Computational design log: a 63-residue minibinder against a DUF86 domain-containing protein

The target is a bacterial DUF86 domain-containing protein.

Target sequence: MVFKRESIEDRLMKLDQALKVLEEYKSISWDKYQADIKIQWIIERGFIIIAEMVFDIGAHILSSIYREYCDEYEEIIKGVAGKQIISQNLAKGLEGFGGFRNVLIHEYVKLDAKKVYDALTAKLDILERFKKEIAEWVAKQG

Starting binder sequence: SDPNERYLERYRPLYEEILARISGGRPPTPRDRADALHALAKRVRELGDEEGEEAILDILYDN

Every structure and every binding outcome described here was computed, not measured at the bench.

The first design carried the mutation E53L. E53 sits on the binder's helix 3, where it packed against the target's R67 and Y69, formed a salt bridge with R67 and hydrogen-bonded to Y69. The mutation was predicted to be strongly deleterious, and the starting design stayed the current lead. No trustworthy placement emerged for L53, so its contacts are unknown. Leucine has neither the charge to pair with R67 nor a polar group to offer Y69, which probably explains much of the loss.

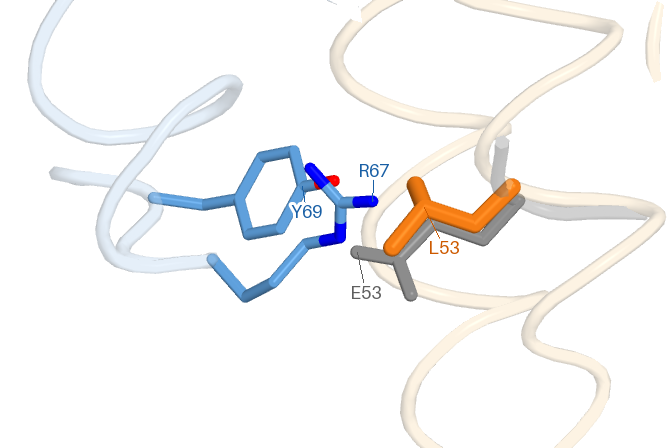
E53L on helix 3 of the binder, laid onto the earlier design's pose, with the old side chain in gray, the new one in orange and the target's R67 and Y69 in blue. The close-ups each come from a single predicted structure, whose polar contacts are dashed; the discussion ignores those that don't recur across predictions.

The next design combined R43E and R45N, both on helix 2. R43 had no steady contact with the target. R45 packed against the target's R67 despite the like charges of the two side chains. The pair came out behind in the prediction, and the current lead was unchanged. E43 still touched nothing steadily, while N45 packed on Y69 instead of R67. Over on helix 3, L57 lost its packing on both R67 and Y69. That lost contact may account for the result, though the two mutations cannot be separated here.

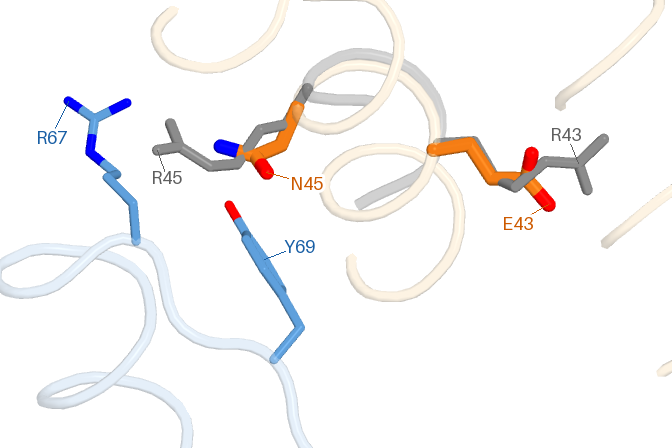
R43E and R45N on helix 2 of the binder, near the target's R67 and Y69.

A41R and E54V came together in the following design. A41, on helix 2, packed on the target's Y69; E54, on helix 3, packed on V2. This combination was predicted to be strongly deleterious and was not carried forward. The model gave no reliable position for either new side chain. Arginine is far larger than alanine, so crowding near Y69 is a plausible cause, but the share owed to E54V remains open.

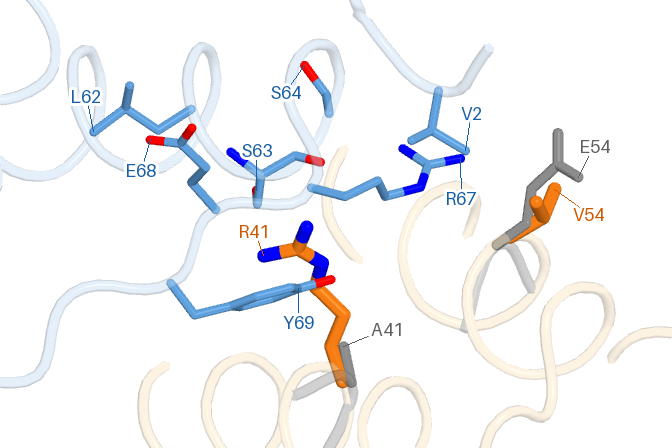
A41R and E54V, laid onto the earlier design's pose, with target residues including V2, R67 and Y69.

H38N and D58E were then made together. H38, on helix 2, packed against the target's Y69, and D58, on helix 3, held a salt bridge with K4. The design fell far behind the current lead in the prediction, and the lead stood. Neither N38 nor E58 could be placed with confidence. Asparagine lacks an aromatic ring to set against Y69, which may have hurt; glutamate keeps the negative charge of D58 but is longer. Which change mattered more cannot be told from this pair.

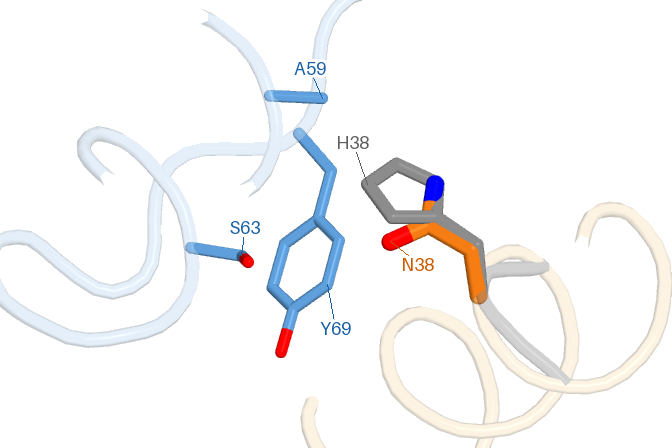
H38N, laid onto the earlier design's pose, beside the target's A59, S63 and Y69.

D62N was a single mutation near the end of helix 3, where D62 had only slight contact with the target's K4. It was predicted to be deleterious, and the current lead was kept. Yet N62 gained several contacts: its side chain hydrogen-bonded to the backbone of V2 and to S7, and it packed on K4. E54 picked up a salt bridge with R67, and the backbone of Y61 a hydrogen bond to S7. Against this, D58 lost its salt bridge with K4, and L57 lost its packing on R67 and Y69. Those losses may have outweighed the gains.

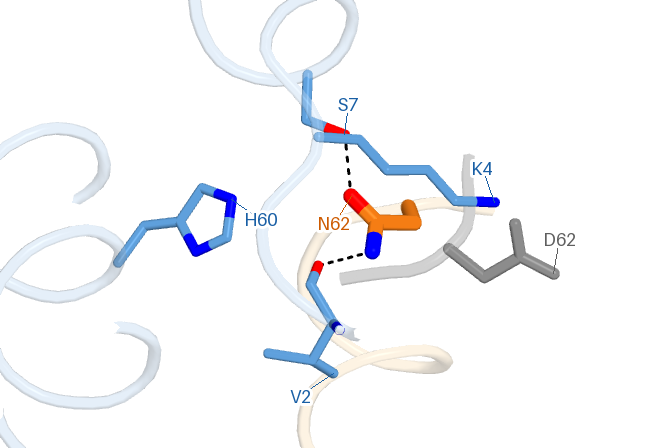
D62N near the end of helix 3, with the target's V2, K4, S7 and H60.

In the next design K42M and E53P were joined. K42, on helix 2, packed on the target's Y69 and formed a salt bridge with D71. E53 packed on R67 and Y69, bridged to R67 and hydrogen-bonded to Y69. The double mutation was predicted to be strongly deleterious, leaving the current lead in place. No dependable contacts could be read for M42 or P53. Both replacements remove a charge that had a partner on the target, and proline also fits poorly within a helix, so either or both could be responsible.

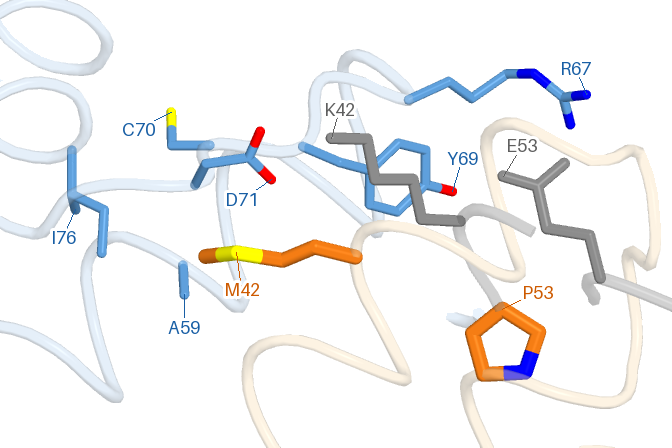
K42M and E53P, with target residues including R67, Y69 and D71.

Y61N changed a residue on helix 3 that packed on the target's K4 and H60 and hydrogen-bonded to S63. The result was a large predicted loss, and Y61 was retained. The modelled position of N61 was too uncertain to interpret. Asparagine is polar but much smaller than tyrosine and has no ring, so it probably could not cover the same surface.

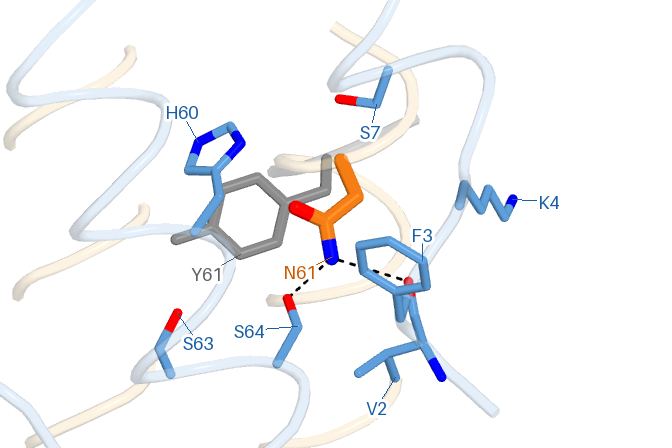
Y61N on helix 3, with target residues including K4, H60 and S63.

H38V returned to the helix 2 position that packed on the target's Y69, this time as a lone mutation. It came out far behind in the prediction, and H38 remained in the current lead. V38 had no well-defined placement. Valine is neither aromatic nor polar, and losing both properties beside Y69 is the likeliest explanation.

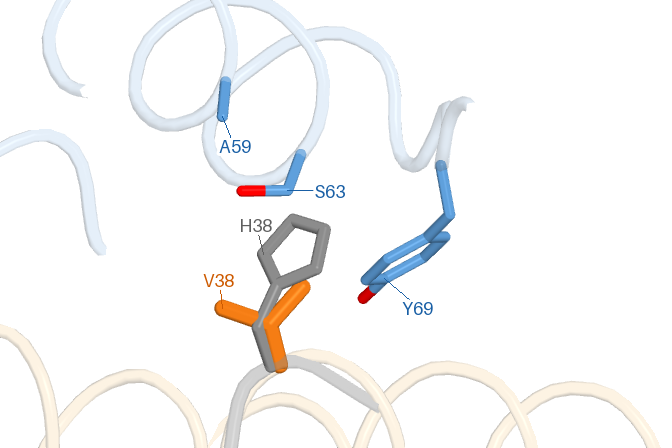
H38V, laid onto the earlier design's pose, beside the target's A59, S63 and Y69.

E53H replaced the helix 3 glutamate that packed on the target's R67 and Y69, bridged to R67 and hydrogen-bonded to Y69. The mutation was predicted to be strongly deleterious, so E53 stayed. H53 could not be positioned reliably. Histidine is polar and can pack, but it carries no negative charge to pair with R67; like E53L, this single change suggests that the acid itself matters.

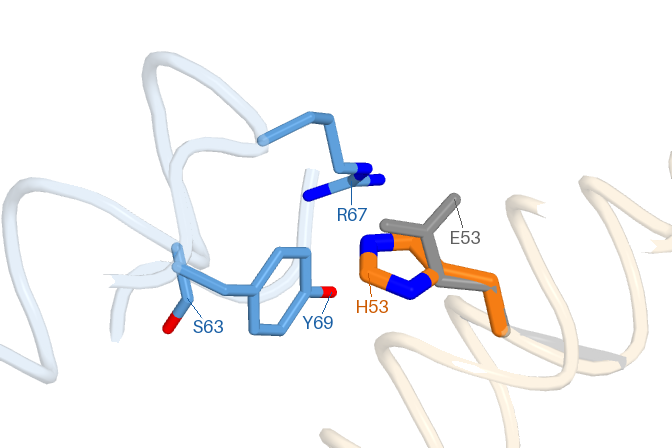
E53H, laid onto the earlier design's pose, with the target's S63, R67 and Y69.

H38Y put a tyrosine at the helix 2 position where H38 packed on the target's Y69. The mutation was predicted to be beneficial, and the design with Y38 became the current lead. Y38 kept the packing on Y69, added packing on A59, and its side chain hydrogen-bonded to the backbone of C70. A larger aromatic ring with a polar hydroxyl probably suits this spot, which lies between nonpolar and polar surface.

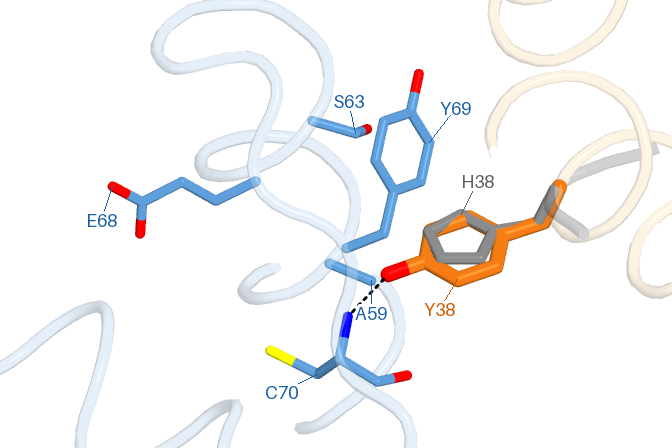
H38Y on helix 2, with target residues including A59, Y69 and C70.

A41I was made on that new lead. A41, one helical turn further along helix 2 than Y38, packed on the target's Y69. The mutation was predicted to be strongly deleterious and was dropped. I41 was left without a credible set of contacts. Isoleucine is nonpolar like alanine but considerably bulkier, so size is the likeliest problem.

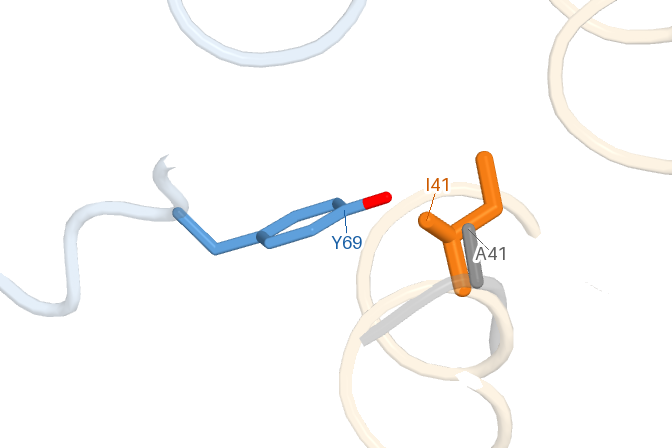
A41I, laid onto the earlier design's pose, beside the target's Y69.

N63Y altered the binder's last residue, which lies in a loop and made only marginal contact with the target's S7 and R11. The mutation came out behind in the prediction, and N63 was kept in the current lead. The backbone of Y63 formed a hydrogen bond to R11, but the new side chain made no contact of note. The contacts do not explain why the design did worse.

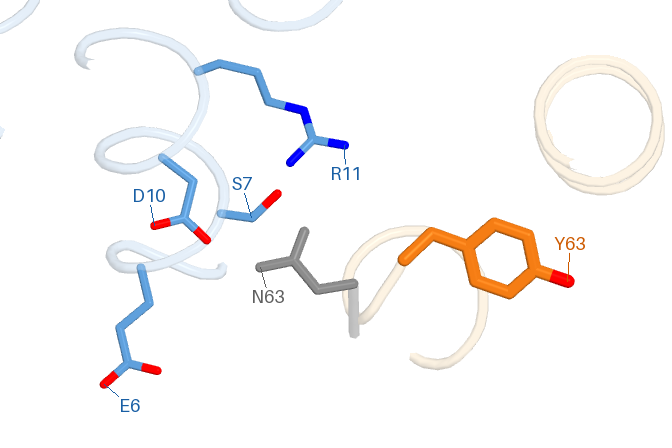
N63Y at the end of the binder, near the target's E6, S7, D10 and R11.

L57K concerned a helix 3 leucine that packed on the target's V2, S63, R67 and Y69. It was predicted to be strongly deleterious, and L57 stayed in place. The prediction offered no firm location for K57. Lysine brings a positive charge to a site that includes R67 and gives up leucine's nonpolar character, both likely to be costly.

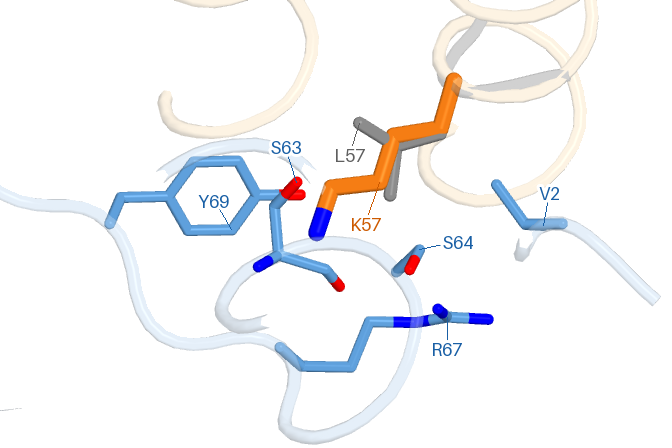
L57K, laid onto the earlier design's pose, with target residues including V2, S63, R67 and Y69.

A41F and E53I were combined next. A41 packed on the target's Y69, while E53 packed on R67 and Y69, bridged to R67 and hydrogen-bonded to Y69. The pair fell far behind in the prediction, and the current lead did not change. Neither F41 nor I53 settled into a pose worth reading. Phenylalanine is much bulkier than alanine, and isoleucine cannot replace glutamate's charge, but the design does not show how the damage was divided.

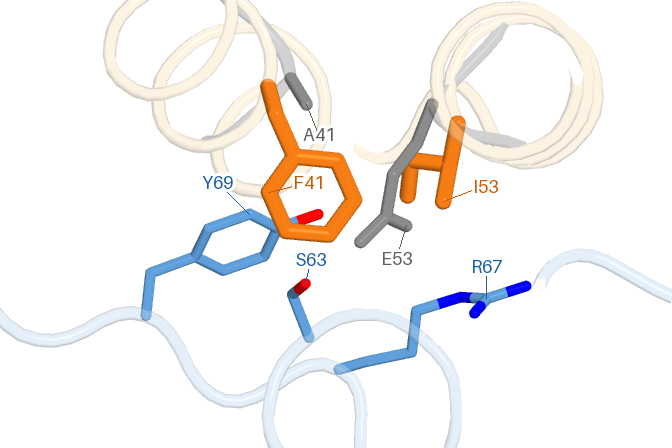
A41F and E53I, laid onto the earlier design's pose, with the target's S63, R67 and Y69.

A41K and K42R changed two neighbors on helix 2. A41 packed on the target's Y69; K42 packed there too and formed a salt bridge with D71. Together they were predicted to be strongly deleterious, and both original residues were retained. The contacts of K41 and R42 remained unresolved. Arginine keeps the positive charge at position 42, so loss of charge is not the explanation there. The larger side chain at position 41 is a reasonable suspect, though not an isolated one.

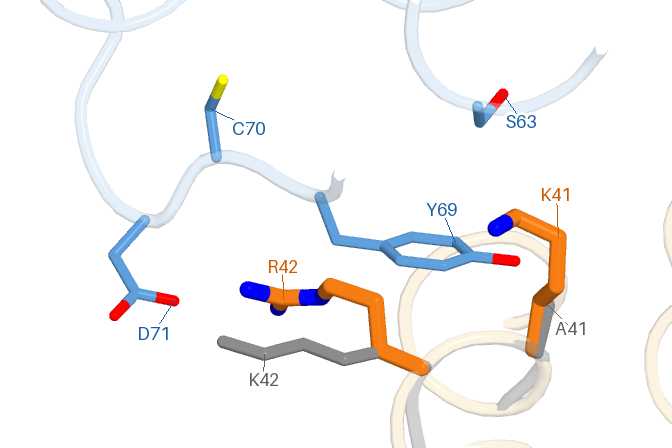
A41K and K42R, laid onto the earlier design's pose, with the target's S63, Y69, C70 and D71.

R45Q and L57V were then introduced together. In the current lead, R45 packed on the target's R67 and Y69 despite sitting near R67's like charge, and L57 packed on V2, S63, R67 and Y69. The design was predicted to be strongly deleterious and was set aside. Q45 still packed on Y69, and its side chain hydrogen-bonded to the backbone of R67. V57, however, packed only on S64. Y61 gained a hydrogen bond to the backbone of H60, while D62 lost a salt bridge with K4. Valine is smaller than leucine, and its reduced packing may explain much of the loss, but R45Q cannot be cleared.

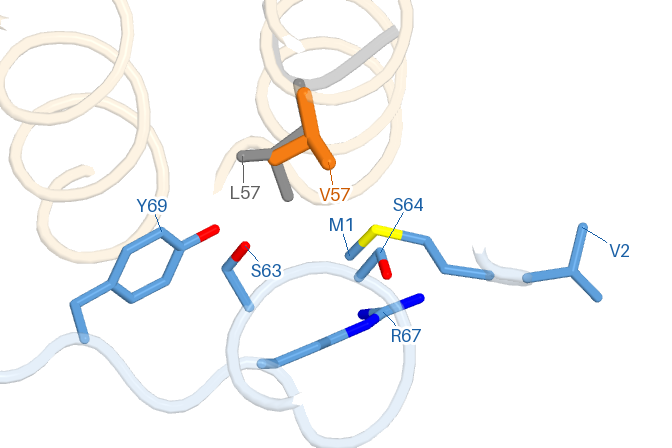
L57V on helix 3, with target residues including V2, S63, S64, R67 and Y69.

L57W and Y61L changed two helix 3 residues at once. L57 packed on the target's V2, S63, R67 and Y69; Y61 packed on K4, H60 and S64 and hydrogen-bonded to S63. The outcome was a large predicted loss, and the current lead kept both residues. W57 and L61 had no placement that could be trusted. Tryptophan is much larger than leucine, and leucine lacks the hydroxyl that tyrosine offers, so either change could have contributed.

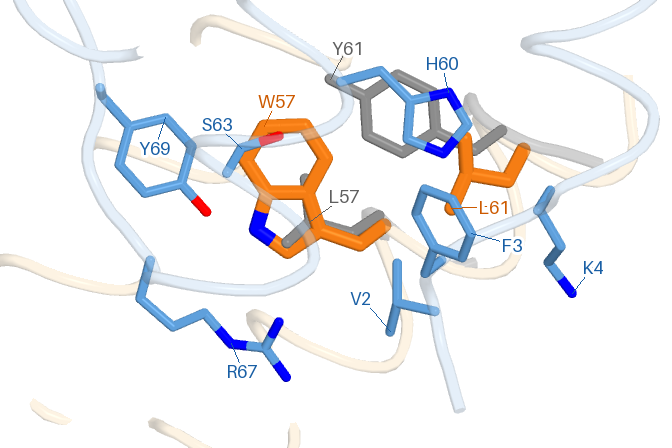
L57W and Y61L, laid onto the earlier design's pose, with target residues including V2, K4, H60 and S63.

P3R and R45H formed the next pair. P3, on helix 1, had no steady contact with the target. R45, on helix 2, packed on R67 and Y69, close to R67's like charge. The combination came out ahead in the prediction and became the current lead. R3 still made no steady contact, while H45 packed on Y69 alone. Histidine keeps a ring for Y69 and usually carries less positive charge than arginine, which may ease the strain near R67. Even so, P3R was not tested separately, and its share is unknown.

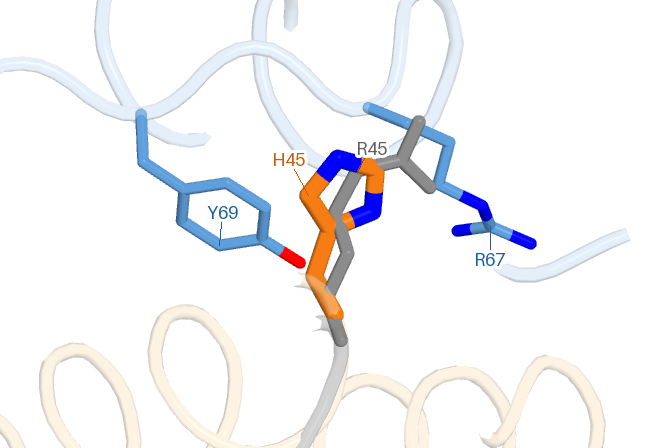
R45H on helix 2, with the target's R67 and Y69.

K42N was made on this lead. K42 packed on the target's Y69 and held a salt bridge with D71. The mutation was predicted to be strongly deleterious, and K42 was kept. N42 was not placed confidently. Asparagine is shorter and uncharged, so it cannot form the salt bridge with D71, a likely reason for the loss.

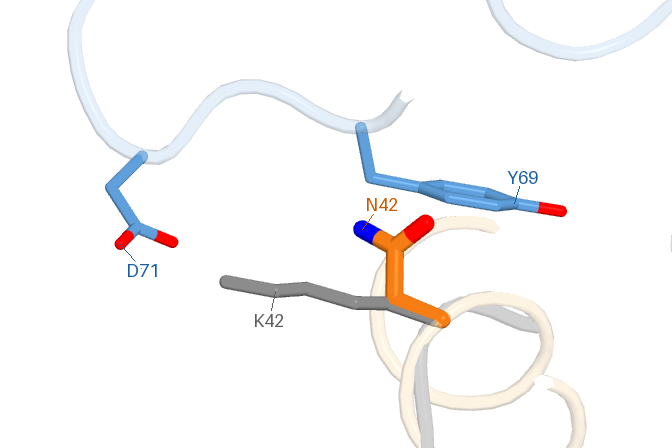
K42N, laid onto the earlier design's pose, with the target's Y69 and D71.

The best design overall was therefore the one carrying H38Y, P3R and R45H, predicted to be far better than the starting design.

Final binder sequence: SDRNERYLERYRPLYEEILARISGGRPPTPRDRADALYALAKRVHELGDEEGEEAILDILYDN

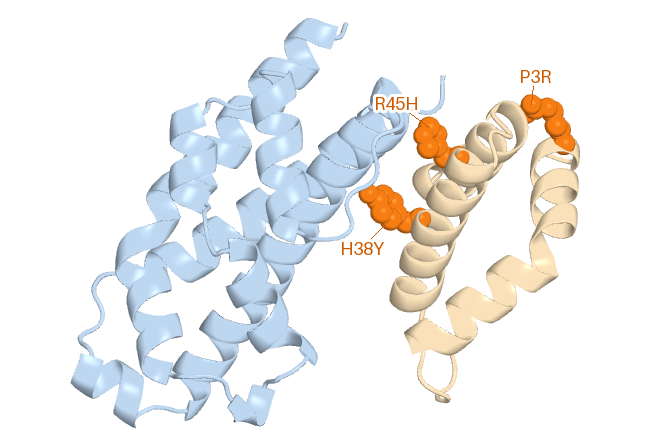
The whole final complex, with the target in pale blue, the binder in pale orange and the side chains that differ from the start as orange spheres.

Taken together, the predictions favor a binder that surrounds the target's Y69 with closely matched side chains from two helices. On helix 2, position 38 favors tyrosine, which can pack on A59 and Y69 and hydrogen-bond to the backbone of C70; valine did badly alone, and asparagine did badly in a pair. Position 41 favors a small residue: isoleucine failed alone, and every larger replacement failed in combination. Position 42 favors lysine, facing D71. Losing its charge is best avoided, while arginine there was never judged alone. At position 45, histidine is favored over arginine only as part of a pair with P3R.

On helix 3, position 53 favors glutamate. In the final model it still packs on R67 and Y69 and hydrogen-bonds to Y69, although the salt bridge with R67 no longer appears. Position 57 favors leucine, a nonpolar side chain that reaches V2, S63, R67 and Y69; lysine is the clearest choice to avoid, with valine and tryptophan doubtful because each came with another change. Position 61 favors tyrosine, for its packing on K4 and H60 and its hydrogen bond to S63. D58, which pairs with K4, looks worth keeping, but its only replacement came alongside H38N. At the end of the binder, D62N and N63Y both lost ground despite new hydrogen bonds, a reminder that added contacts do not guarantee a better predicted binder.